Mutating a minibinder against 7,8-dihydroneopterin aldolase

The target is bacterial 7,8-dihydroneopterin aldolase: MTVFVRGLEVAAGIGVYDHEQGRLQRLVIDVTLEMTPAPIERLGDTINYETVAEAARAIVAEGHIGLVETFAERLALAMLKDARVRRCAVRIEKPGALGGEAVPGCELVLAR

The starting minibinder is: SAREREKRRLRKEIKEDFENLAMFSRQGAALTGSLIRKGASDEEVSKVASGYLKLESQSIANIAKKLKRLAQ

Modelled complex:
């Protein structure tokens, strides 16, 4: 079974360049989780979608991150702490980073 | 002119900073409230809340600086 959150928006300190220090950039995050097959009979038998948003927000609270790839890796690793998650795909866009002409970003897939 | 381009940039950035401030307030309250509801330790709640308050302080400082620059 696949569980997902799409369009999760945060603002974070991101970037390694001098002009990016002290700046806050908007990130748009998609998370896709492939779950270990199991009967889903109770709310606790699946991942709460709020947990994905909370993991992303906790990373924001930790402070400035040099690379958006590092943010994606931390989020994917946080999701994999749940033994029911077999594979986590994280896609992050930095809209506006190239003046609106293009949207840079990254996509990271981690699996057990 | 260079000055007029700078003013247009500053206005856009101030608007974005206010939007970020509102987002941090909303998302910081949501995460903090969820942690309290789930019985997280006072230390964990304080750490997350302080992280978001730091981001809000940065946003406010950036706005103040840009407003001064805009008025010059």
């Amino acid at each position: 079974m696949t569980v997902f959150v799409r369009g999760l928006e945060v603002a974070a300190g991101i970037g390694v360049y001098d002009h990016e220090q002290g700046r806050l950039q908007r990130l748009v995050i998609d998370v896709t989780l492939e779950m270990t097959p199991a009967p889903i009979e109770r709310l606790g038998d699946t991942i709460n979608y709020e947990t994905v948003a909370e993991a992303a927000r906790a990373i924001v609270a930790e402070g400035h991150i040099g690379l958006v790839e590092t943010f994606a890796e931390r989020l994917a690793l946080a999701m994999l702490k749940d033994a029911r998650v077999r594979r986590c795909a994280v896609r992050i866009e930095k809209p506006g980073a190239l003046g609106g002409e293009a949207v840079p970003g990254c996509e990271l897939v981690l699996a057990r | 002119s260079a000055r007029e381009r700078e003013k247009r940039r500053l206005r856009k950035e101030i608007k974005e900073d206010f939007e970020n401030l509102a987002m941090f307030s909303r998302q910081g309250a949501a995460l903090t409230g969820s942690l309290i509801r789930k019985g997280a330790s006072d230390e964990e709640v304080s750490k997350v809340a302080s992280g978001y308050l730091k981001l809000e302080s940065q946003s406010i400082a950036n706005i103040a600086k840009k407003l001064k620059r805009l008025a010059q």

All structures and binding effects here are computed estimates that would need testing at the bench.

Problem: How does the starting binder respond to Gln27Glu in helix 1 and Gln58Met in helix 2?

Solution: Predicted binding is reduced. Binder Gln27 hydrogen bonds to the backbone of target Glu9; glutamate gives this up for a salt bridge with target Arg57. Met58 adds packing on target Gly22 and Leu24, while binder Met23 and Tyr52 lose some of theirs. Burying a charge may cost more than the bridge returns, though either mutation could be responsible. The parent sequence is kept.

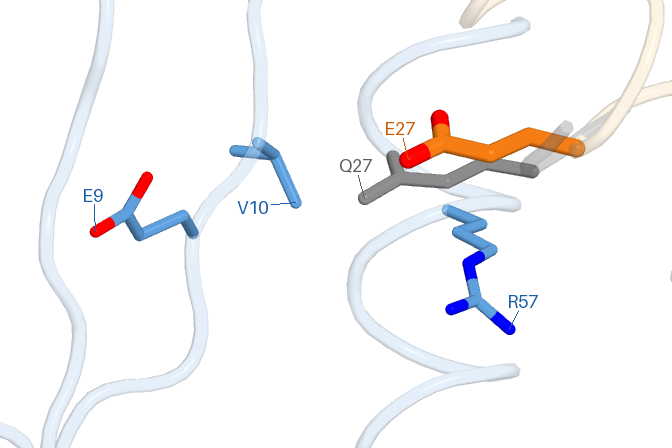
Gln27Glu near target Glu9, Val10 and Arg57, with the old side chain gray, the new one orange and target residues blue. Each close-up shows one of several predicted models, with close polar atoms joined by dashes; the text counts only contacts that most of the models share.

Problem: What happens with Gln27Trp and Lys38Leu, both in helix 1?

Solution: Predicted affinity decreases sharply, and the binder can no longer be placed reliably on the target. Tryptophan may be too bulky for the space Gln27 fills by target Glu9 and Arg57, and leucine cannot reproduce the salt bridge from Lys38 to target Glu54. Both mutations are dropped.

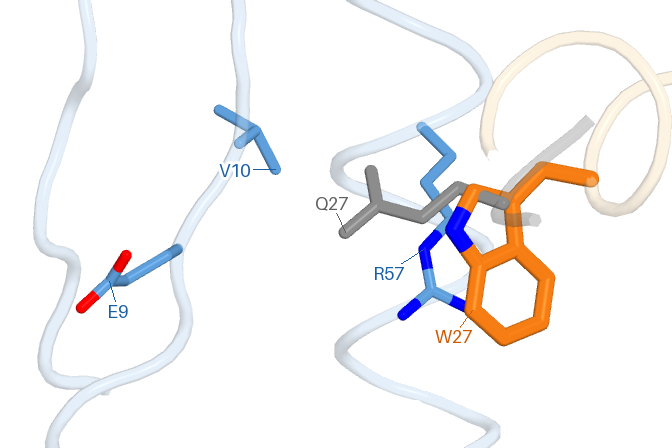
Gln27Trp with target Glu9, Val10 and Arg57.

Problem: What does Met23Asn in helix 1 do on its own?

Solution: The variant comes out ahead in the prediction. Methionine packs on target Glu9 and Val10, whereas asparagine only grazes Ala11, and binder Gln27 loses its backbone hydrogen bond. However, binder Glu16 and Asp17 gain salt bridges with target Arg23, so the smaller side chain may let the helix settle differently. This becomes the parent sequence.

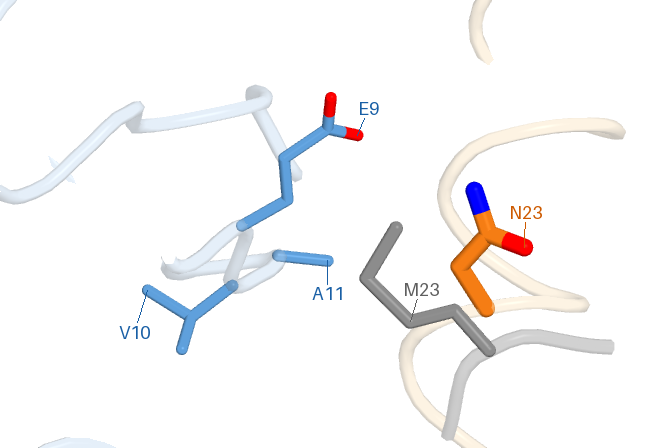
Met23Asn beside target Glu9, Val10 and Ala11.

Problem: How does the binder fare with Asn23Leu and Gln58Glu?

Solution: Predicted affinity increases. Where asparagine hardly reaches the target, binder Leu23 packs on the strand residues Glu9, Val10, Ala11 and Arg26. Position 58 only brushes target Gly22 before and after. Leucine's nonpolar cover of the strands is the likelier cause, although it is not tested alone. Both mutations are carried forward.

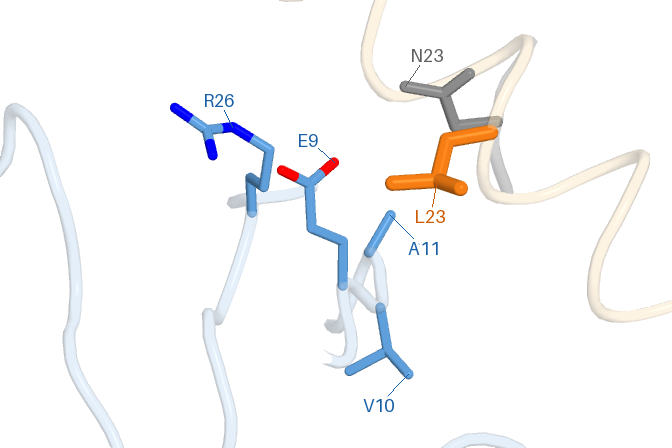
Asn23Leu with target Glu9, Val10, Ala11 and Arg26.

Problem: What follows from Ser34Thr in helix 1 and Leu55Lys in helix 2?

Solution: The pair is predicted to be damaging. Binder Ser34 hydrogen bonds to target Glu54, which threonine scarcely touches. Lys55 trades leucine's packing on target Gly63 for a hydrogen bond to His64. That exposed bond, even with extra packing from binder Leu21 and Ala30, apparently fails to repay the losses. The parent sequence stands.

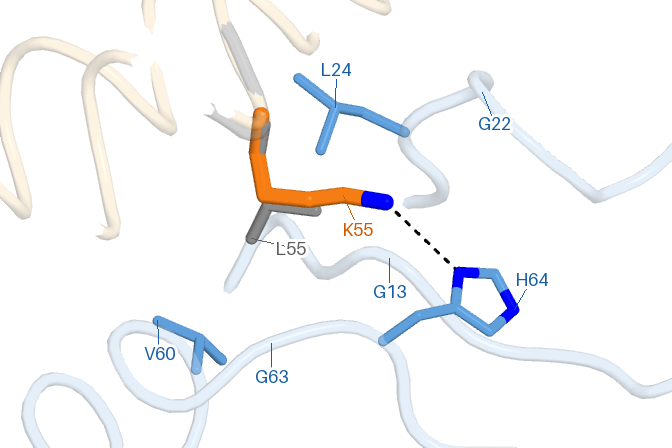
Leu55Lys near target Val60, Gly63 and His64.

Problem: What is the effect of Glu13Val in helix 1 with Tyr52Met in helix 2?

Solution: Predicted binding is essentially unchanged. Binder position 13 stays at the fringe of target Arg23. Tyr52 hydrogen bonds to the backbone of target Arg57 and packs on Val60 and Ala61, while methionine retains only the Ala61 contact. The tyrosine's bond therefore seems dispensable in this setting. Neither mutation is adopted.

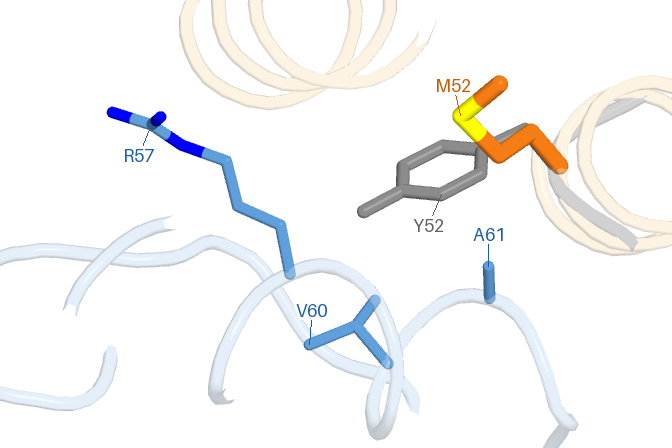
Tyr52Met with target Arg57, Val60 and Ala61.

Problem: How do Leu31Ile in helix 1 and Tyr52Trp compare with the parent sequence?

Solution: They come out far behind in the prediction. Ile31 keeps leucine's packing on target Arg57 and Ala58 but misses Glu54. Trp52 lies against target Arg57, Val60 and Ala61 without tyrosine's hydrogen bond, and binder Gln27 loses contact with target Ala11. Earlier branching at 31 or a larger ring at 52 may spoil the fit against this target helix. Both are discarded.

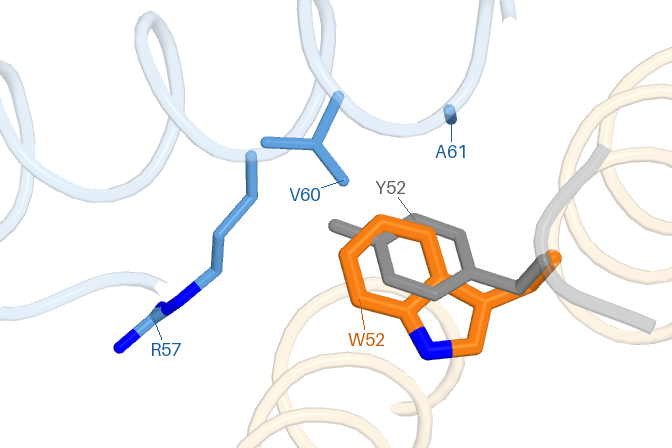
Tyr52Trp beside target Arg57, Val60 and Ala61.

Problem: What do Glu16Ser in helix 1 and Lys66Gln in helix 2 do?

Solution: Predicted affinity holds about level. Ser16 gives up the salt bridge to target Arg23, while Gln66 removes a positive charge from near that same arginine. A lost attraction and a relieved repulsion may cancel, or both may be weak on this loop. The parent sequence remains.

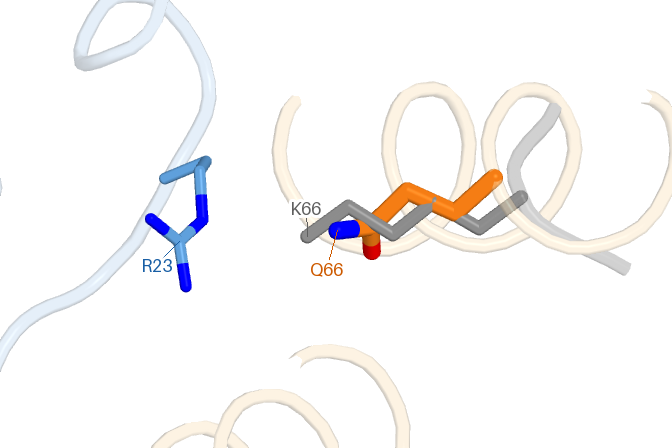
Lys66Gln near target Arg23.

Problem: How does a variant with Asp17Gln and Lys38Ser in helix 1 perform?

Solution: These mutations are predicted to be tolerated, with no clear gain. Gln17 still packs on target Arg23, but neither it nor binder Glu16 forms a salt bridge there, and Ser38 lets go of target Glu54. Binder Ser59 gains a backbone hydrogen bond with target Gly22. The charge pairs appear to add little, and the variant is set aside.

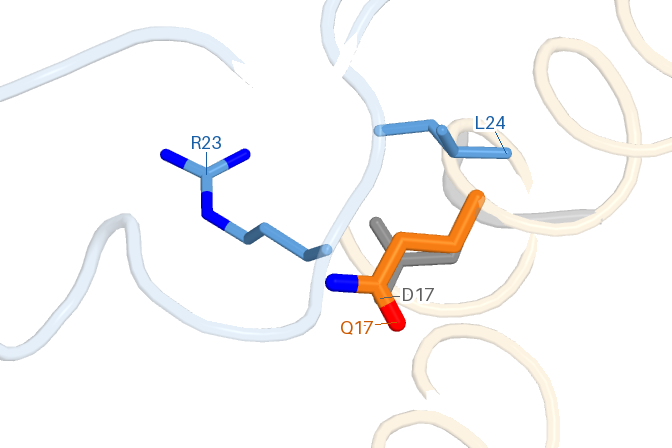
Asp17Gln with target Arg23 and Leu24.

Problem: What results from Phe24Leu in helix 1 and Glu44Lys in helix 2?

Solution: Predicted binding is improved. Binder Leu24 keeps phenylalanine's packing on target Ala11 and Leu24 but loses Val60, and binder Leu21 now also reaches target Leu24. The smaller side chain may allow a snugger fit. Position 44 has no lasting target contact either way, though its charge reversal could contribute indirectly. Both mutations enter the parent sequence.

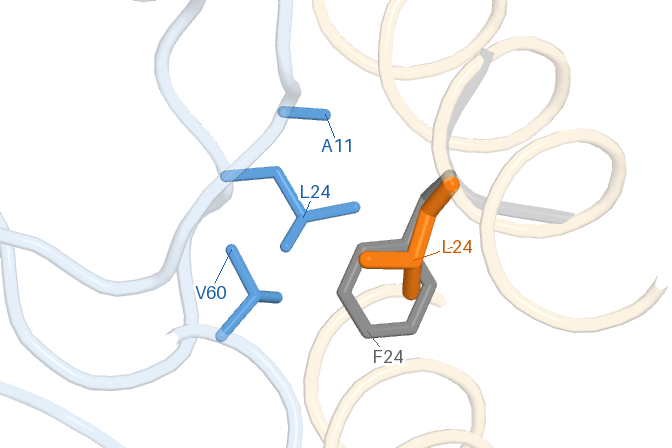
Phe24Leu among target Ala11, Leu24 and Val60.

Problem: What comes of Gln27Met and Ala30Glu in helix 1?

Solution: The prediction puts this variant about even with the parent sequence, which is retained. Binder Gln27 by now packs on target Val10, Ala11 and Arg57 and hydrogen bonds to the Ala11 backbone. Methionine loses the bond but extends the packing to Val60, while Glu30 adds a salt bridge with target Arg57. These gains may simply offset the loss.

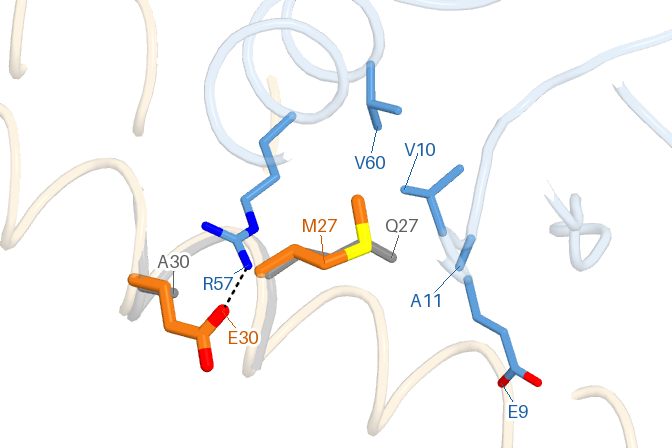
Gln27Met and Ala30Glu with target Val10, Ala11, Arg57 and Val60.

Problem: How do Tyr52Phe and Leu55Ile in helix 2 affect the design?

Solution: Predicted affinity decreases. Lacking the hydroxyl, Phe52 cannot hydrogen bond to the target Arg57 backbone, and it also leaves Val60. Ile55 adds target Ala61 to leucine's Val60 contact, but binder Gln27 stops packing on target Ala11. Since the Met52 variant manages without the bond, altered packing may matter more. Neither mutation is kept.

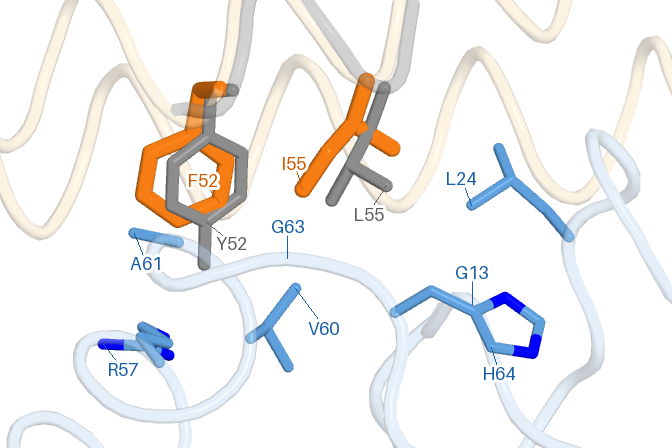
Tyr52Phe and Leu55Ile near target Arg57, Val60 and Ala61.

Problem: What happens when Asp17Thr is combined with Ser59Arg in helix 2?

Solution: Predicted binding is greatly reduced. Thr17 loses the salt bridge to target Arg23. Where Ser59 rests on target Leu24 alone, arginine spreads over Gly22, Arg23 and Leu24 and hydrogen bonds to the Arg23 backbone and His64. These added contacts do not explain the drop. As the Gln17 variant tolerates losing the bridge, a bulky positive residue beside target Arg23 is the likelier problem. The variant is dropped.

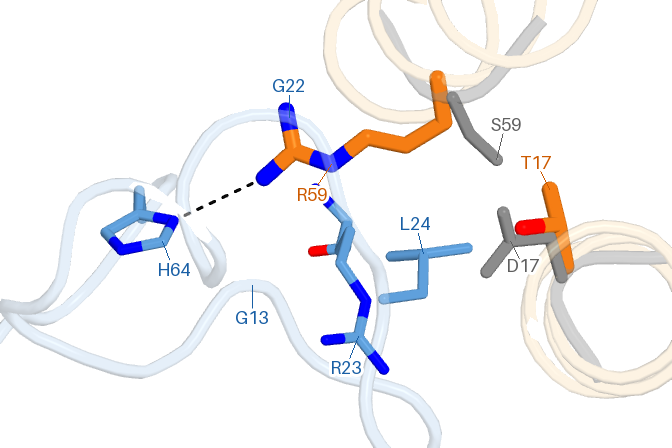
Ser59Arg and Asp17Thr with target Gly22, Arg23, Leu24 and His64.

Problem: What does Ala61Glu in helix 2 do?

Solution: Predicted binding stays much the same. Neither side chain at binder position 61 makes a lasting target contact, so the new charge presumably meets solvent. Alanine is retained.

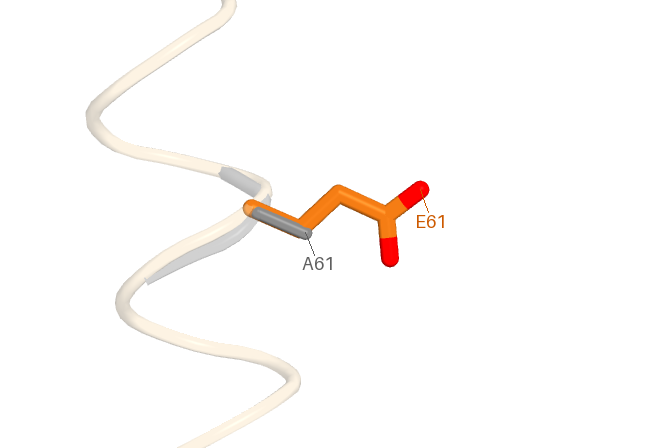
Ala61Glu, with no target residue close enough to be drawn.

Problem: How does the binder respond to Leu23Gln and Leu31Asp?

Solution: The combination is predicted to be severely damaging. Gln23 keeps target Ala11 but loses Glu9 and Val10. Asp31 forms a salt bridge with target Arg57 while abandoning leucine's packing on Glu54 and Ala58, and binder Gln27 and Tyr52 lose packing too. Given that polar Asn23 is accepted earlier, a charge in place of Leu31 may be the larger cost. Both leucines stay.

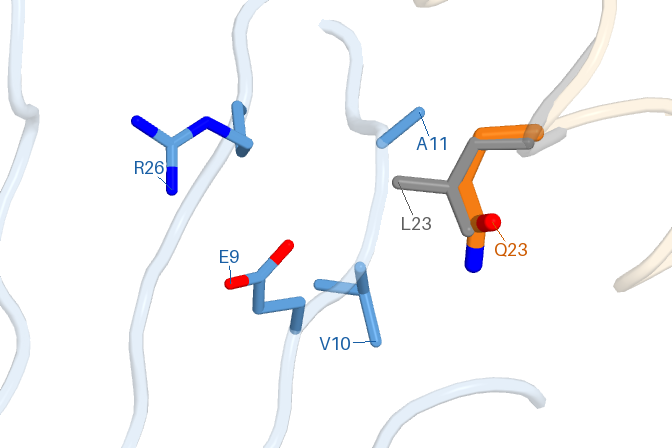
Leu23Gln beside target Glu9, Val10, Ala11 and Arg26.

Problem: What is the effect of Glu16Ala alone?

Solution: Predicted affinity hardly moves. The salt bridges from binder positions 16 and 17 to target Arg23 both disappear, as does packing by binder Glu13. Water probably competes well for these charges, leaving little to lose. The parent sequence is kept.

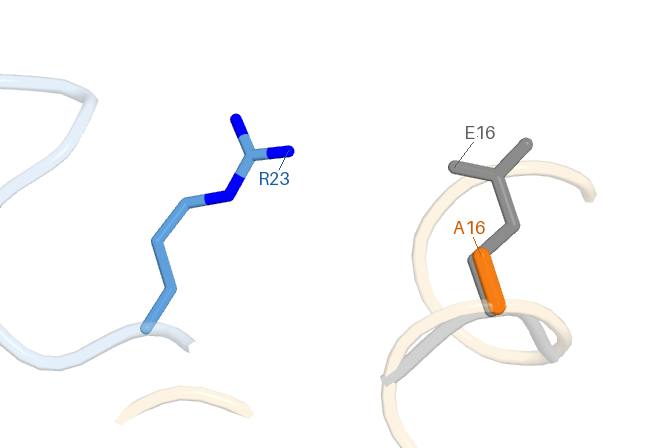
Glu16Ala near target Arg23.

Problem: How does Lys38His fare by itself?

Solution: It is predicted to be tolerated, without benefit, and is not adopted. Histidine loses the salt bridge to target Glu54 and finds no steady replacement. This suggests that the bridge is optional, and points to tryptophan as the main trouble in the Gln27Trp and Lys38Leu variant.

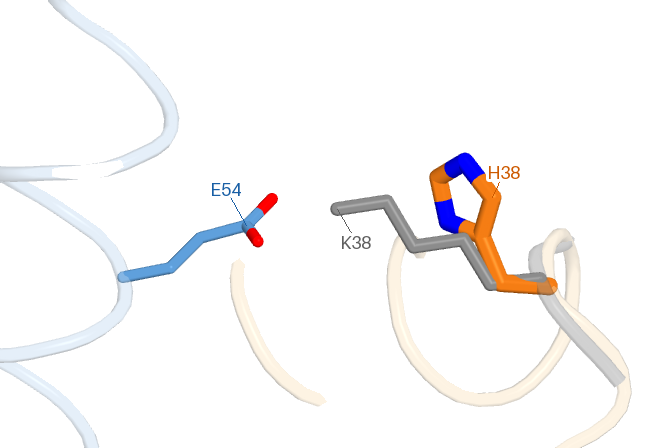
Lys38His with target Glu54.

The best design carries Met23Leu, Phe24Leu, Glu44Lys and Gln58Glu. It comes out far ahead of the starting binder in the prediction, with a confidently modelled interface.

Its sequence is: SAREREKRRLRKEIKEDFENLALLSRQGAALTGSLIRKGASDEKVSKVASGYLKLESESIANIAKKLKRLAQ

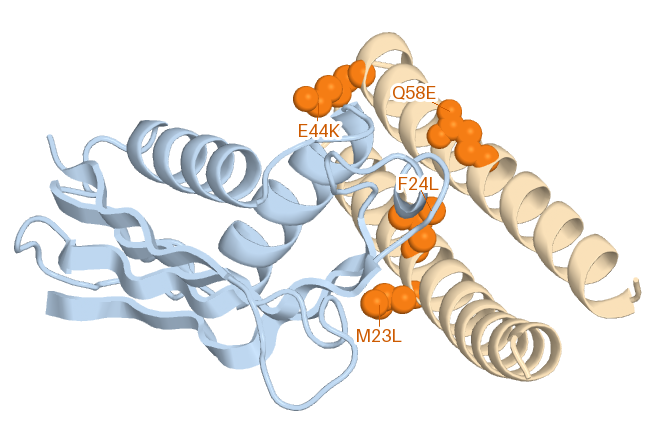
The whole final complex, with the target pale blue, the binder pale orange and side chains that differ from the start as orange spheres.

For this target, the predictions favor medium-sized nonpolar side chains over the strand at Glu9 to Ala11, the loop residue Leu24 and the helix from Glu54 to Ala61. Leucines at binder positions 23, 24, 31 and 55 supply this packing. Binder position 27 suits a slender, uncharged side chain, either glutamine bonding to the strand backbone or methionine alongside Glu30. Tyrosine fits position 52, with methionine apparently tolerated, and serines serve at 34, by target Glu54, and 59, by target Leu24.

Salt bridges from binder positions 16, 17 and 38 add little predicted affinity. The changes to be wary of, all seen only in paired mutations, are tryptophan at 27 or 52, phenylalanine at 52, charges at 27, 31 or 55, branching near the backbone at 31, 34 or 55, and arginine at 59. Overall, the predictions favor a close fit over extra charged contacts.